Designing a minibinder against a Paraburkholderia porin

The target is a porin from the bacterium Paraburkholderia, or possibly one domain of it, and the binder has 65 residues. Every structure and outcome here is a model's prediction, not a laboratory result.

Target sequence: MSPPFTGWGFSSPFVTSPTGAGTDQQRFFGVGANYDFGFVNVLASYTNVLFNYSDSSGLRLQNGELGVYKRFTPAWLVGVSYVYTAGDYSGGRSPHYNQVTLATDYLLSKRTDLFLTGIYQRASGPGAFAQIYTTTASSSHSQTLVQAGIRHRF

Starting binder: GELDIELFFLDEDIRSGRPPTVLIQLLNSDDVEFAEYFVRRFSQYLPSPEARAAVERALEELRRR

Computed backbone of the complex, before any changes:
Amino acid sequence: MSPPFTGWGFSSPFVTSPTGAGTDQQRFFGVGANYDFGFVNVLASYTNVLFNYSDSSGLRLQNGELGVYKRFTPAWLVGVSYVYTAGDYSGGRSPHYNQVTLATDYLLSKRTDLFLTGIYQRASGPGAFAQIYTTTASSSHSQTLVQAGIRHRF
Amino acid sequence: GELDIELFFLDEDIRSGRPPTVLIQLLNSDDVEFAEYFVRRFSQYLPSPEARAAVERALEELRRR
């Protein structure tokens, strides 16, 4: 059973440096765990991402995630997760991000489901604005994204 | 309960022109669906189509088990 937190078009703003430089080298390490308690699933992960940019600057991101999800009926899955992201740029900037996701998925049939996902992120630290969101740059430290839809497999 | 643990590693030096190195390892589990979830969740950080293709090949290797 997959957690309901899978990405819906999110792309990282960190692939390009603050000055517009692309990534020359990346190193990524991650560990994830999922435990089925029977009445609920709990997941946790840690990832460490290094970006070395073409302008000789770099970024290290550390992400910690904790999530819980439960299938309340054969048709209905609900989950909540929290992600903390700490960034360290080679120039001394250290932004950090707190993100909460609420997701639900309801099967209308074997081939059709409804989904709803809400994401809230708060960015903190010098020069940290909501530029890691997929849709719109924010002039504030927080952004909310809601996605909803229906999927049908023919 | 069941415990699924996955390790993921990627290293890419775009300057070198060498293919990316990708390792995906399941511990105490053969749940490929969780492995796919975990890896795809972090695909947002991948800088190149080559890195994404290397990850997809590694996932296909897991599916053949």

The site centres on the target strand from D24 to D36, along with neighbouring strands and the loop at the start of the chain. The binder's first strand pairs with that strand through backbone hydrogen bonds, and its first helix lies across the sheet. Every mutation is in the binder, and each variant is made from, and compared with, the best design so far.

1. Q: Would E6→K be predicted to make the binder better? A: Probably not; it looks worse. This strand position keeps its backbone hydrogen bond to target G32, and binder F38 even gains contact with target T47. The charge reversal may be unwelcome, but the contacts do not explain the loss. E6 stays.

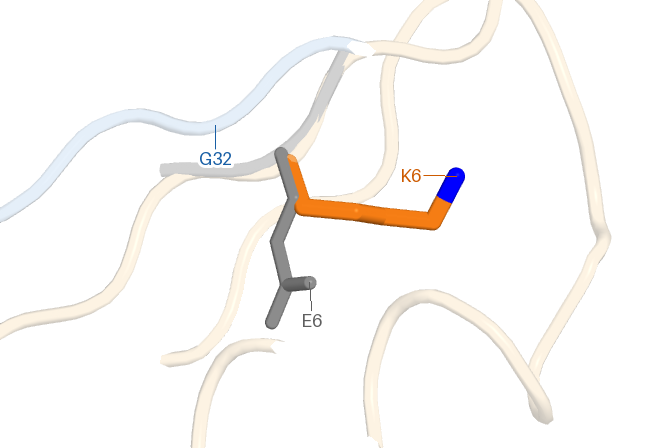
E6→K beside target G32, with the old side chain gray, the new one orange and target residues blue. In every panel, a dashed line is a polar contact in that particular model; only those that persist from model to model count as bonds in the text.

2. Q: True or false: F42→L would cost the binder some predicted binding. A: False; binding is expected to hold about level. Leucine at this helix position rests against target F28 and T47 just as phenylalanine does, suggesting that a smaller hydrophobic group can do the job. With no gain, F42 stays.

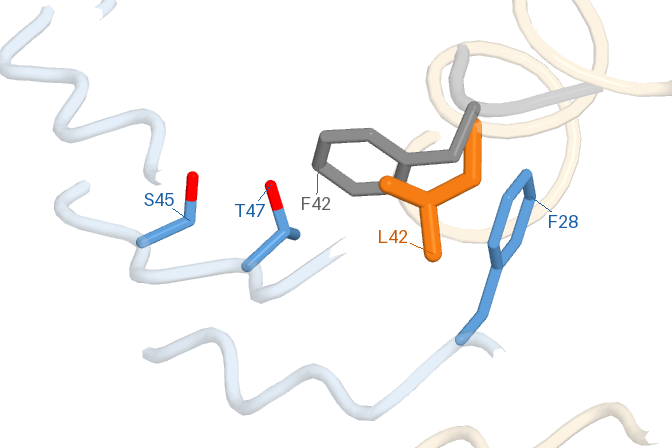
F42→L with target F28, S45 and T47.

3. Q: Is the combined effect of L10→K, D11→S, I14→M and F34→R on predicted affinity enhancing, neutral or detrimental? A: Strongly detrimental. The variant has no reliable placement on the target. Originally, binder L10 pairs with target F28, D11 forms a salt bridge with target R27, I14 lies against target T23 and D24, and F34 covers target G32 to N34. Removing the bridge or forcing a charge into that covered patch could each hurt, but the causes cannot be separated. None is kept.

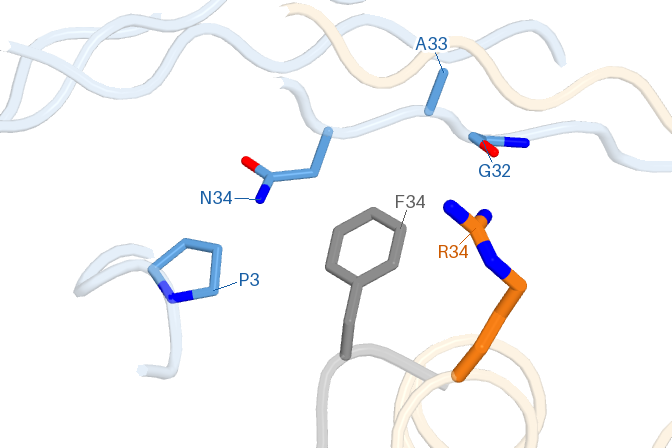
F34→R, overlaid on the earlier design's pose, with target P3, G32, A33 and N34.

4. Q: Do G1→R, Y37→I, F38→S and Y45→D together compromise predicted binding? A: Yes, severely, and no dependable complex emerges. Binder G1 only grazes the target, but the three helix rings cover much of the site: Y37 meets target P3, F5, T6 and L43; F38 meets target G30 to G32 and S45; and Y45 meets target F14, F28, V49, L61 and N63. Smaller or polar replacements probably leave this largely hydrophobic surface unfilled. All four mutations are dropped.

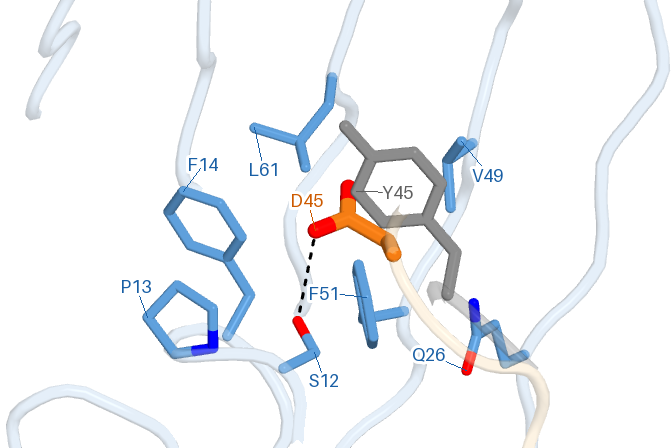
Y45→D with target S12, P13, F14, Q26, V49, F51 and L61.

5. Q: Would L46→F improve the modelled binding? A: Probably not; it looks unchanged. In the loop after the binder's first helix, leucine brushes target V15 and Q26, while phenylalanine brushes target F10, S12 and Q26. Neither settles firmly against the surface, so the ring seems to add little. L46 stays.

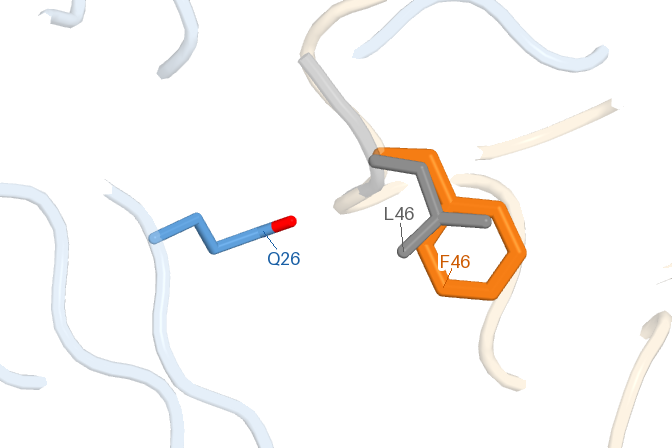
L46→F beside target Q26.

6. Q: True or false: E33→R would weaken binding in the model. A: False; predicted binding is retained. Either side chain at this helix position makes only glancing contact with target M1 and S2, which may be why reversing the charge matters so little. E33 stays.

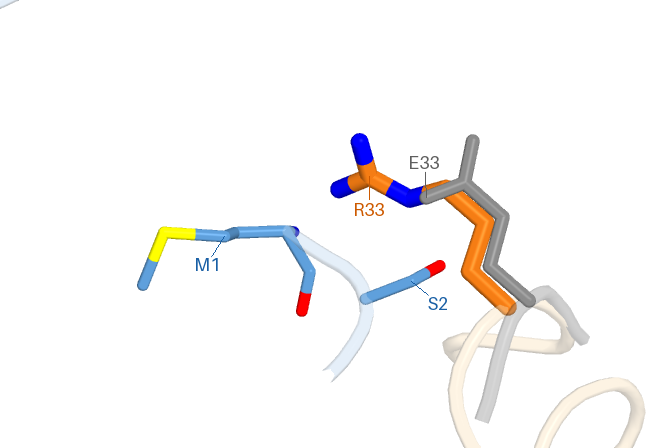
E33→R with target M1 and S2.

7. Q: How should L3→W, F9→L, I14→G and Y45→P together be classed for predicted affinity: enhancing, neutral or detrimental? A: Detrimental. Binder W3 extends its reach from target Y35 to A33 and N34, and position 9 shifts from target R27 to F29. Binder G14 keeps its backbone bond to target D24 but has no side chain to pack. Binder P45 touches only target S12, giving up tyrosine's hydrophobic cluster and its hydrogen bonds to target Q26 and N63. That loss is a likely contributor, though it is not tested alone. The set is discarded.

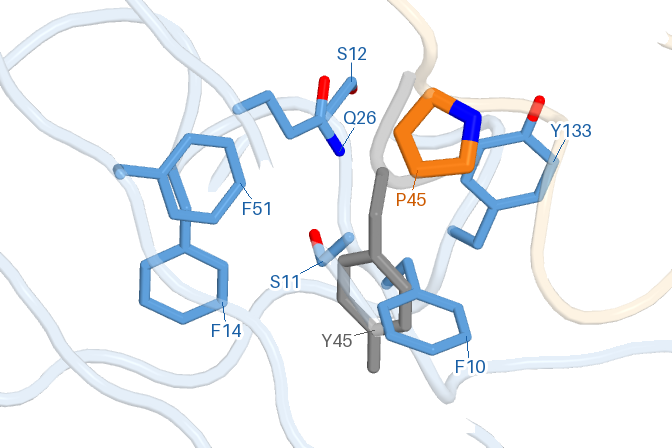
Y45→P with target F10, S11, S12, F14, Q26, F51 and Y133.

8. Q: Does I14→Y compromise computed binding relative to the best design so far? A: Yes, it does. Tyrosine in this loop preserves both the contact with target T23 and D24 and the backbone bond to D24. Nearby, binder F9 leaves target R27, while binder D11 settles against R27 and hydrogen-bonds to target Q25. The larger ring may disturb the end of the strand, but these shifts offer no clear explanation. I14 stays.

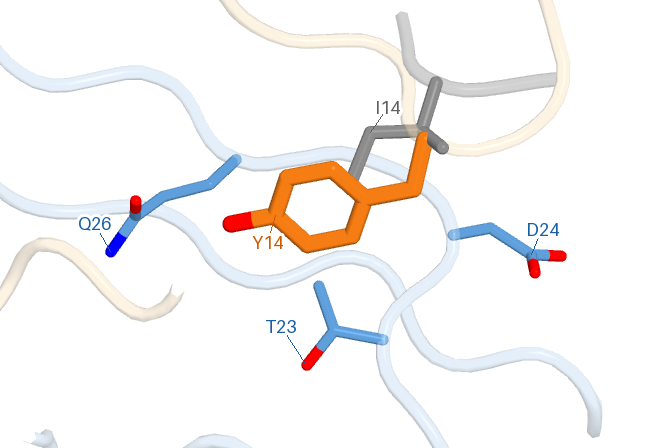
I14→Y with target T23, D24 and Q26.

9. Q: Would D4→N, L10→M, Y37→W and F42→Y together be expected to make the binder better? A: Probably, yes. On the strand, both new residues keep their backbone pairing, while binder N4 adds packing and a further hydrogen bond with target N34, and M10 reaches target Q26. On the helix, W37 keeps tyrosine's partners, adds target S2 and donates a hydrogen bond to the backbone of target F5. Binder Y42 still lies on target F28 and T47, and its hydroxyl now bonds to target S45 and E65. Adding polar bonds while preserving packing plausibly explains the gain, although no single mutation can take the credit. All four are carried forward.

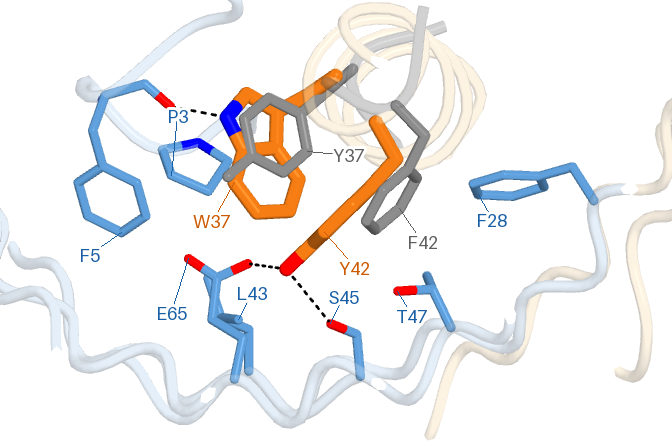
Y37→W and F42→Y with target P3, F5, F28, L43, S45, T47 and E65.

10. Q: True or false: E6→F would cost some of the predicted binding. A: False; it comes out about the same. The backbone bond to target G32 remains and the ring now covers that glycine, but binder F38 loses contact with target V31 and G32. One ring may simply be taking over from another. Although lysine fares worse here in the starting design, a negative charge does not appear essential. E6 stays.

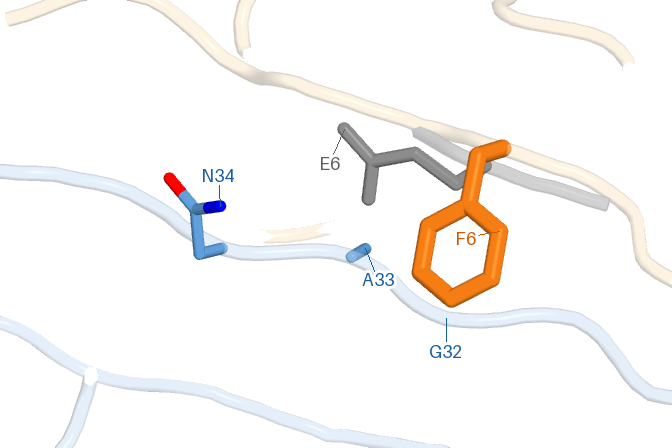
E6→F with target G32, A33 and N34.

11. Q: Is E2→K enhancing, neutral or detrimental for predicted affinity? A: Enhancing. Both glutamate and lysine at the start of the binder's strand only skim target N34, Y35 and D36. Elsewhere, binder D31 gains a hydrogen bond to target N34, and binder I14 slips off target T23. Swapping a negative charge for a positive one near the acidic target D36 could help, though no salt bridge appears. K2 is carried forward.

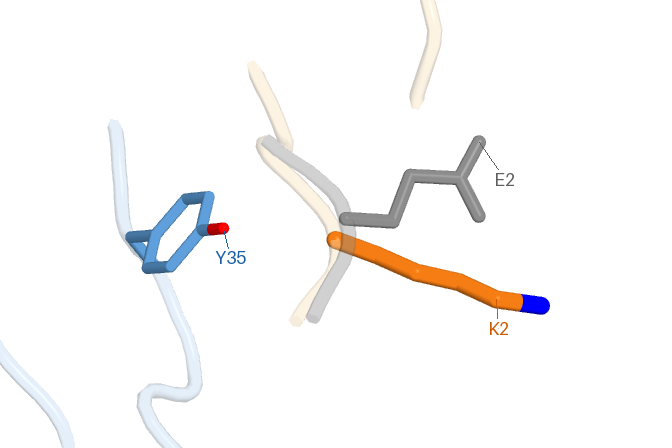
E2→K beside target Y35.

12. Q: Does E12→Y compromise the modelled binding? A: No, it is a predicted improvement. The backbone bond to target Q26 is unchanged, and the ring gains no direct contact. Farther away, binder E33 replaces binder D31 in bonding to the backbone of target M1. Tyrosine generally favors strands more than glutamate does and might steady the pairing, but the contacts leave the reason open. Y12 is carried forward.

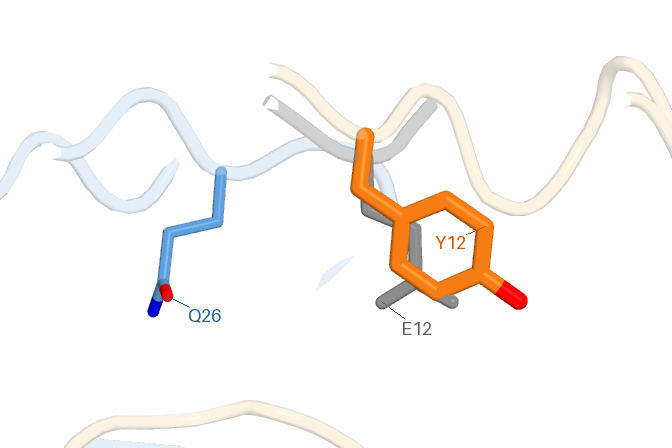
E12→Y beside target Q26.

13. Q: Would P47→V give a better predicted binder? A: Probably not; it looks much the same. Valine keeps this loop's contacts with target T23 and Q26, reaches target V15 and adds a backbone hydrogen bond to Q26. Meanwhile binder Y45 loses target F51, so the gains and the loss may cancel. P47 stays.

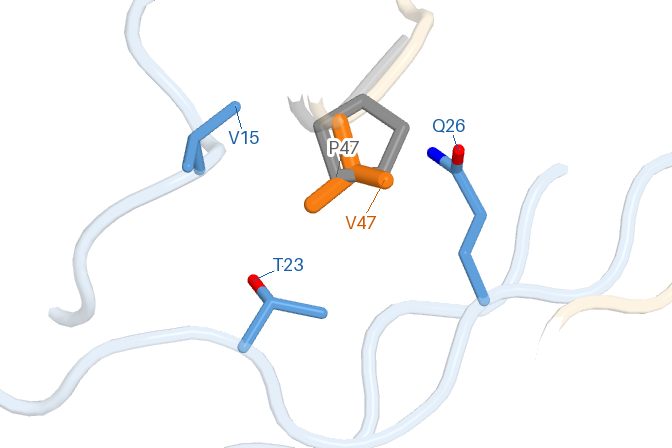
P47→V with target V15, T23 and Q26.

14. Q: True or false: I14→P would reduce the computed binding. A: True; predicted binding falls. Proline has no backbone NH to donate, and both the hydrogen bond to target D24 and the contact with target T23 disappear. Despite a few new contacts elsewhere, binder Y42 and Y45 also lose packing against target N63, and Y45 leaves target F28. Since tyrosine keeps the backbone bond and still does worse, side-chain shape probably matters too. I14 stays.

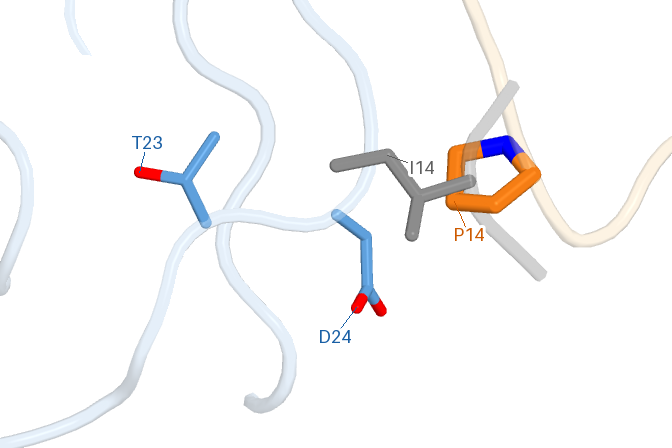
I14→P with target T23 and D24.

15. Q: Taken together, are N4→E, R15→E, F34→A and R41→Q enhancing, neutral or detrimental to predicted affinity? A: Highly detrimental, leaving the binder's position uncertain. In the best design so far, binder N4 bonds to target N34, F34 covers target P3, A33, N34 and L43, and R15 and R41 form salt bridges with target D24 and E65 respectively. The mutations remove both positive partners, put an acid near target D24 and strip away a ring. Any of these could contribute, and none is kept.

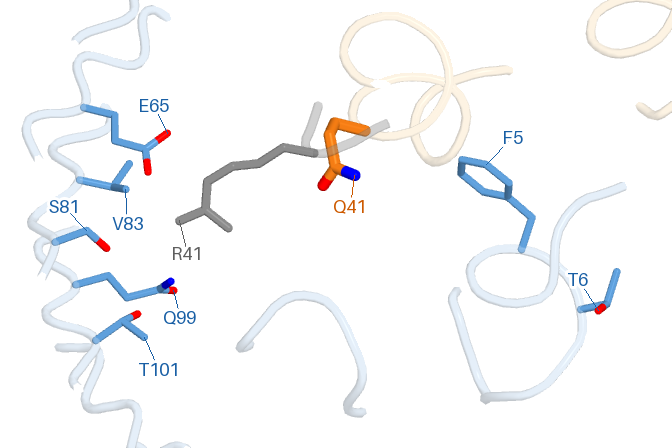
R41→Q with target F5, T6, E65, S81, V83, Q99 and T101.

16. Q: Do D11→I, D13→H, R40→Q and P47→N compromise the expected binding? A: Yes, badly; the model finds no convincing way to seat this variant. Beforehand, binder D11 bonds to target Q25 and R27, D13 has only slight contact, R40 leans on target W8, and P47 rests on target T23 and Q26. Isoleucine can make neither of aspartate's polar bonds. Variant 3 also replaces D11, which makes it a suspect, but both variants carry other mutations. The set is dropped.

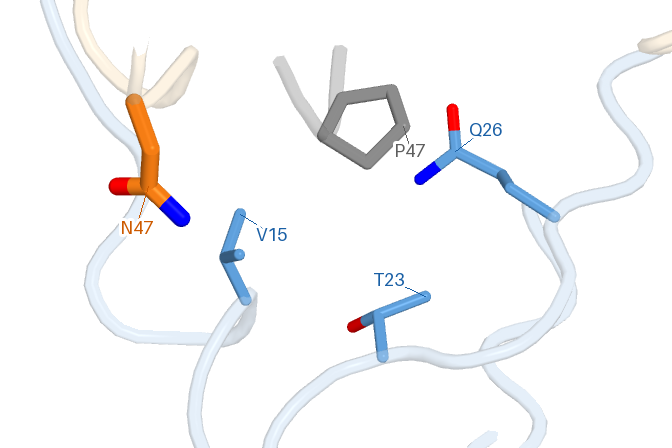
P47→N, overlaid on the earlier design's pose, with target V15, T23 and Q26.

17. Q: Would G1→A strengthen predicted binding? A: Probably not; it looks unchanged. Glycine at the binder's tip hardly meets target Y35 and D36, and alanine makes no lasting contact. Binder K2 gains packing on target Y35 while binder D11 loses its bond to target Q25, and such small shifts seem to balance. G1 stays.

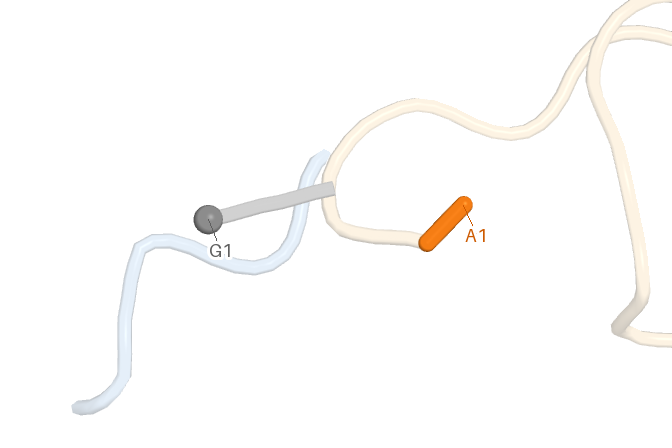
G1→A, with the old binder overlaid on the new pose and no target residue close enough to draw.

The best design overall is variant 12, carrying E2→K, D4→N, L10→M, E12→Y, Y37→W and F42→Y. It is predicted to bind far better than the starting design, and its interface is modelled with confidence.

Final binder: GKLNIELFFMDYDIRSGRPPTVLIQLLNSDDVEFAEWFVRRYSQYLPSPEARAAVERALEELRRR

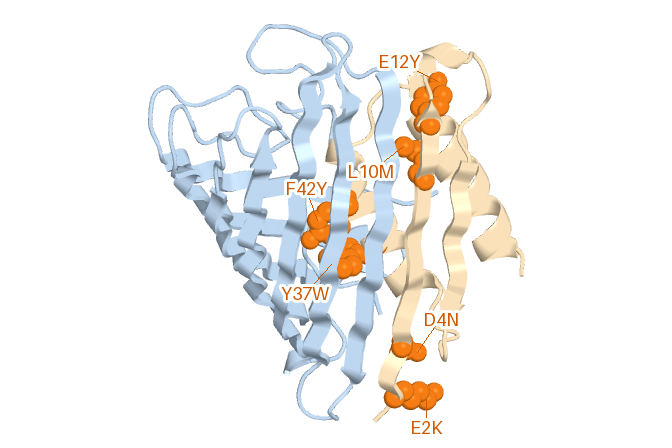
The whole final complex, with the target pale blue, the binder pale orange and the side chains that differ from the start as orange spheres.

What does this target want from a binder? The predictions favor a strand whose positions 4, 6, 8, 10 and 12 pair with target N34, G32, G30, F28 and Q26, followed by an isoleucine at 14 that bonds to target D24. Lysine at 2 and tyrosine at 12 each help on their own, for reasons that remain uncertain.

On the helix, they favor large hydrophobic side chains at 34, 37, 38, 42 and 45, with Y45 filling the patch around target F14, F28, V49 and L61. W37 and Y42 add hydrogen bonds to their packing and are favored as a set with N4 and M10. The best design also matches charges, setting binder D11, R15 and R41 against target R27, D24 and E65, although none of these pairs is tested alone.

The predictions argue against lysine at 6, tyrosine or proline at 14, and combinations that strip away the helix rings or salt bridges. The single mutations tried at 1, 33, 46 and 47 are tolerated but bring no predicted gain.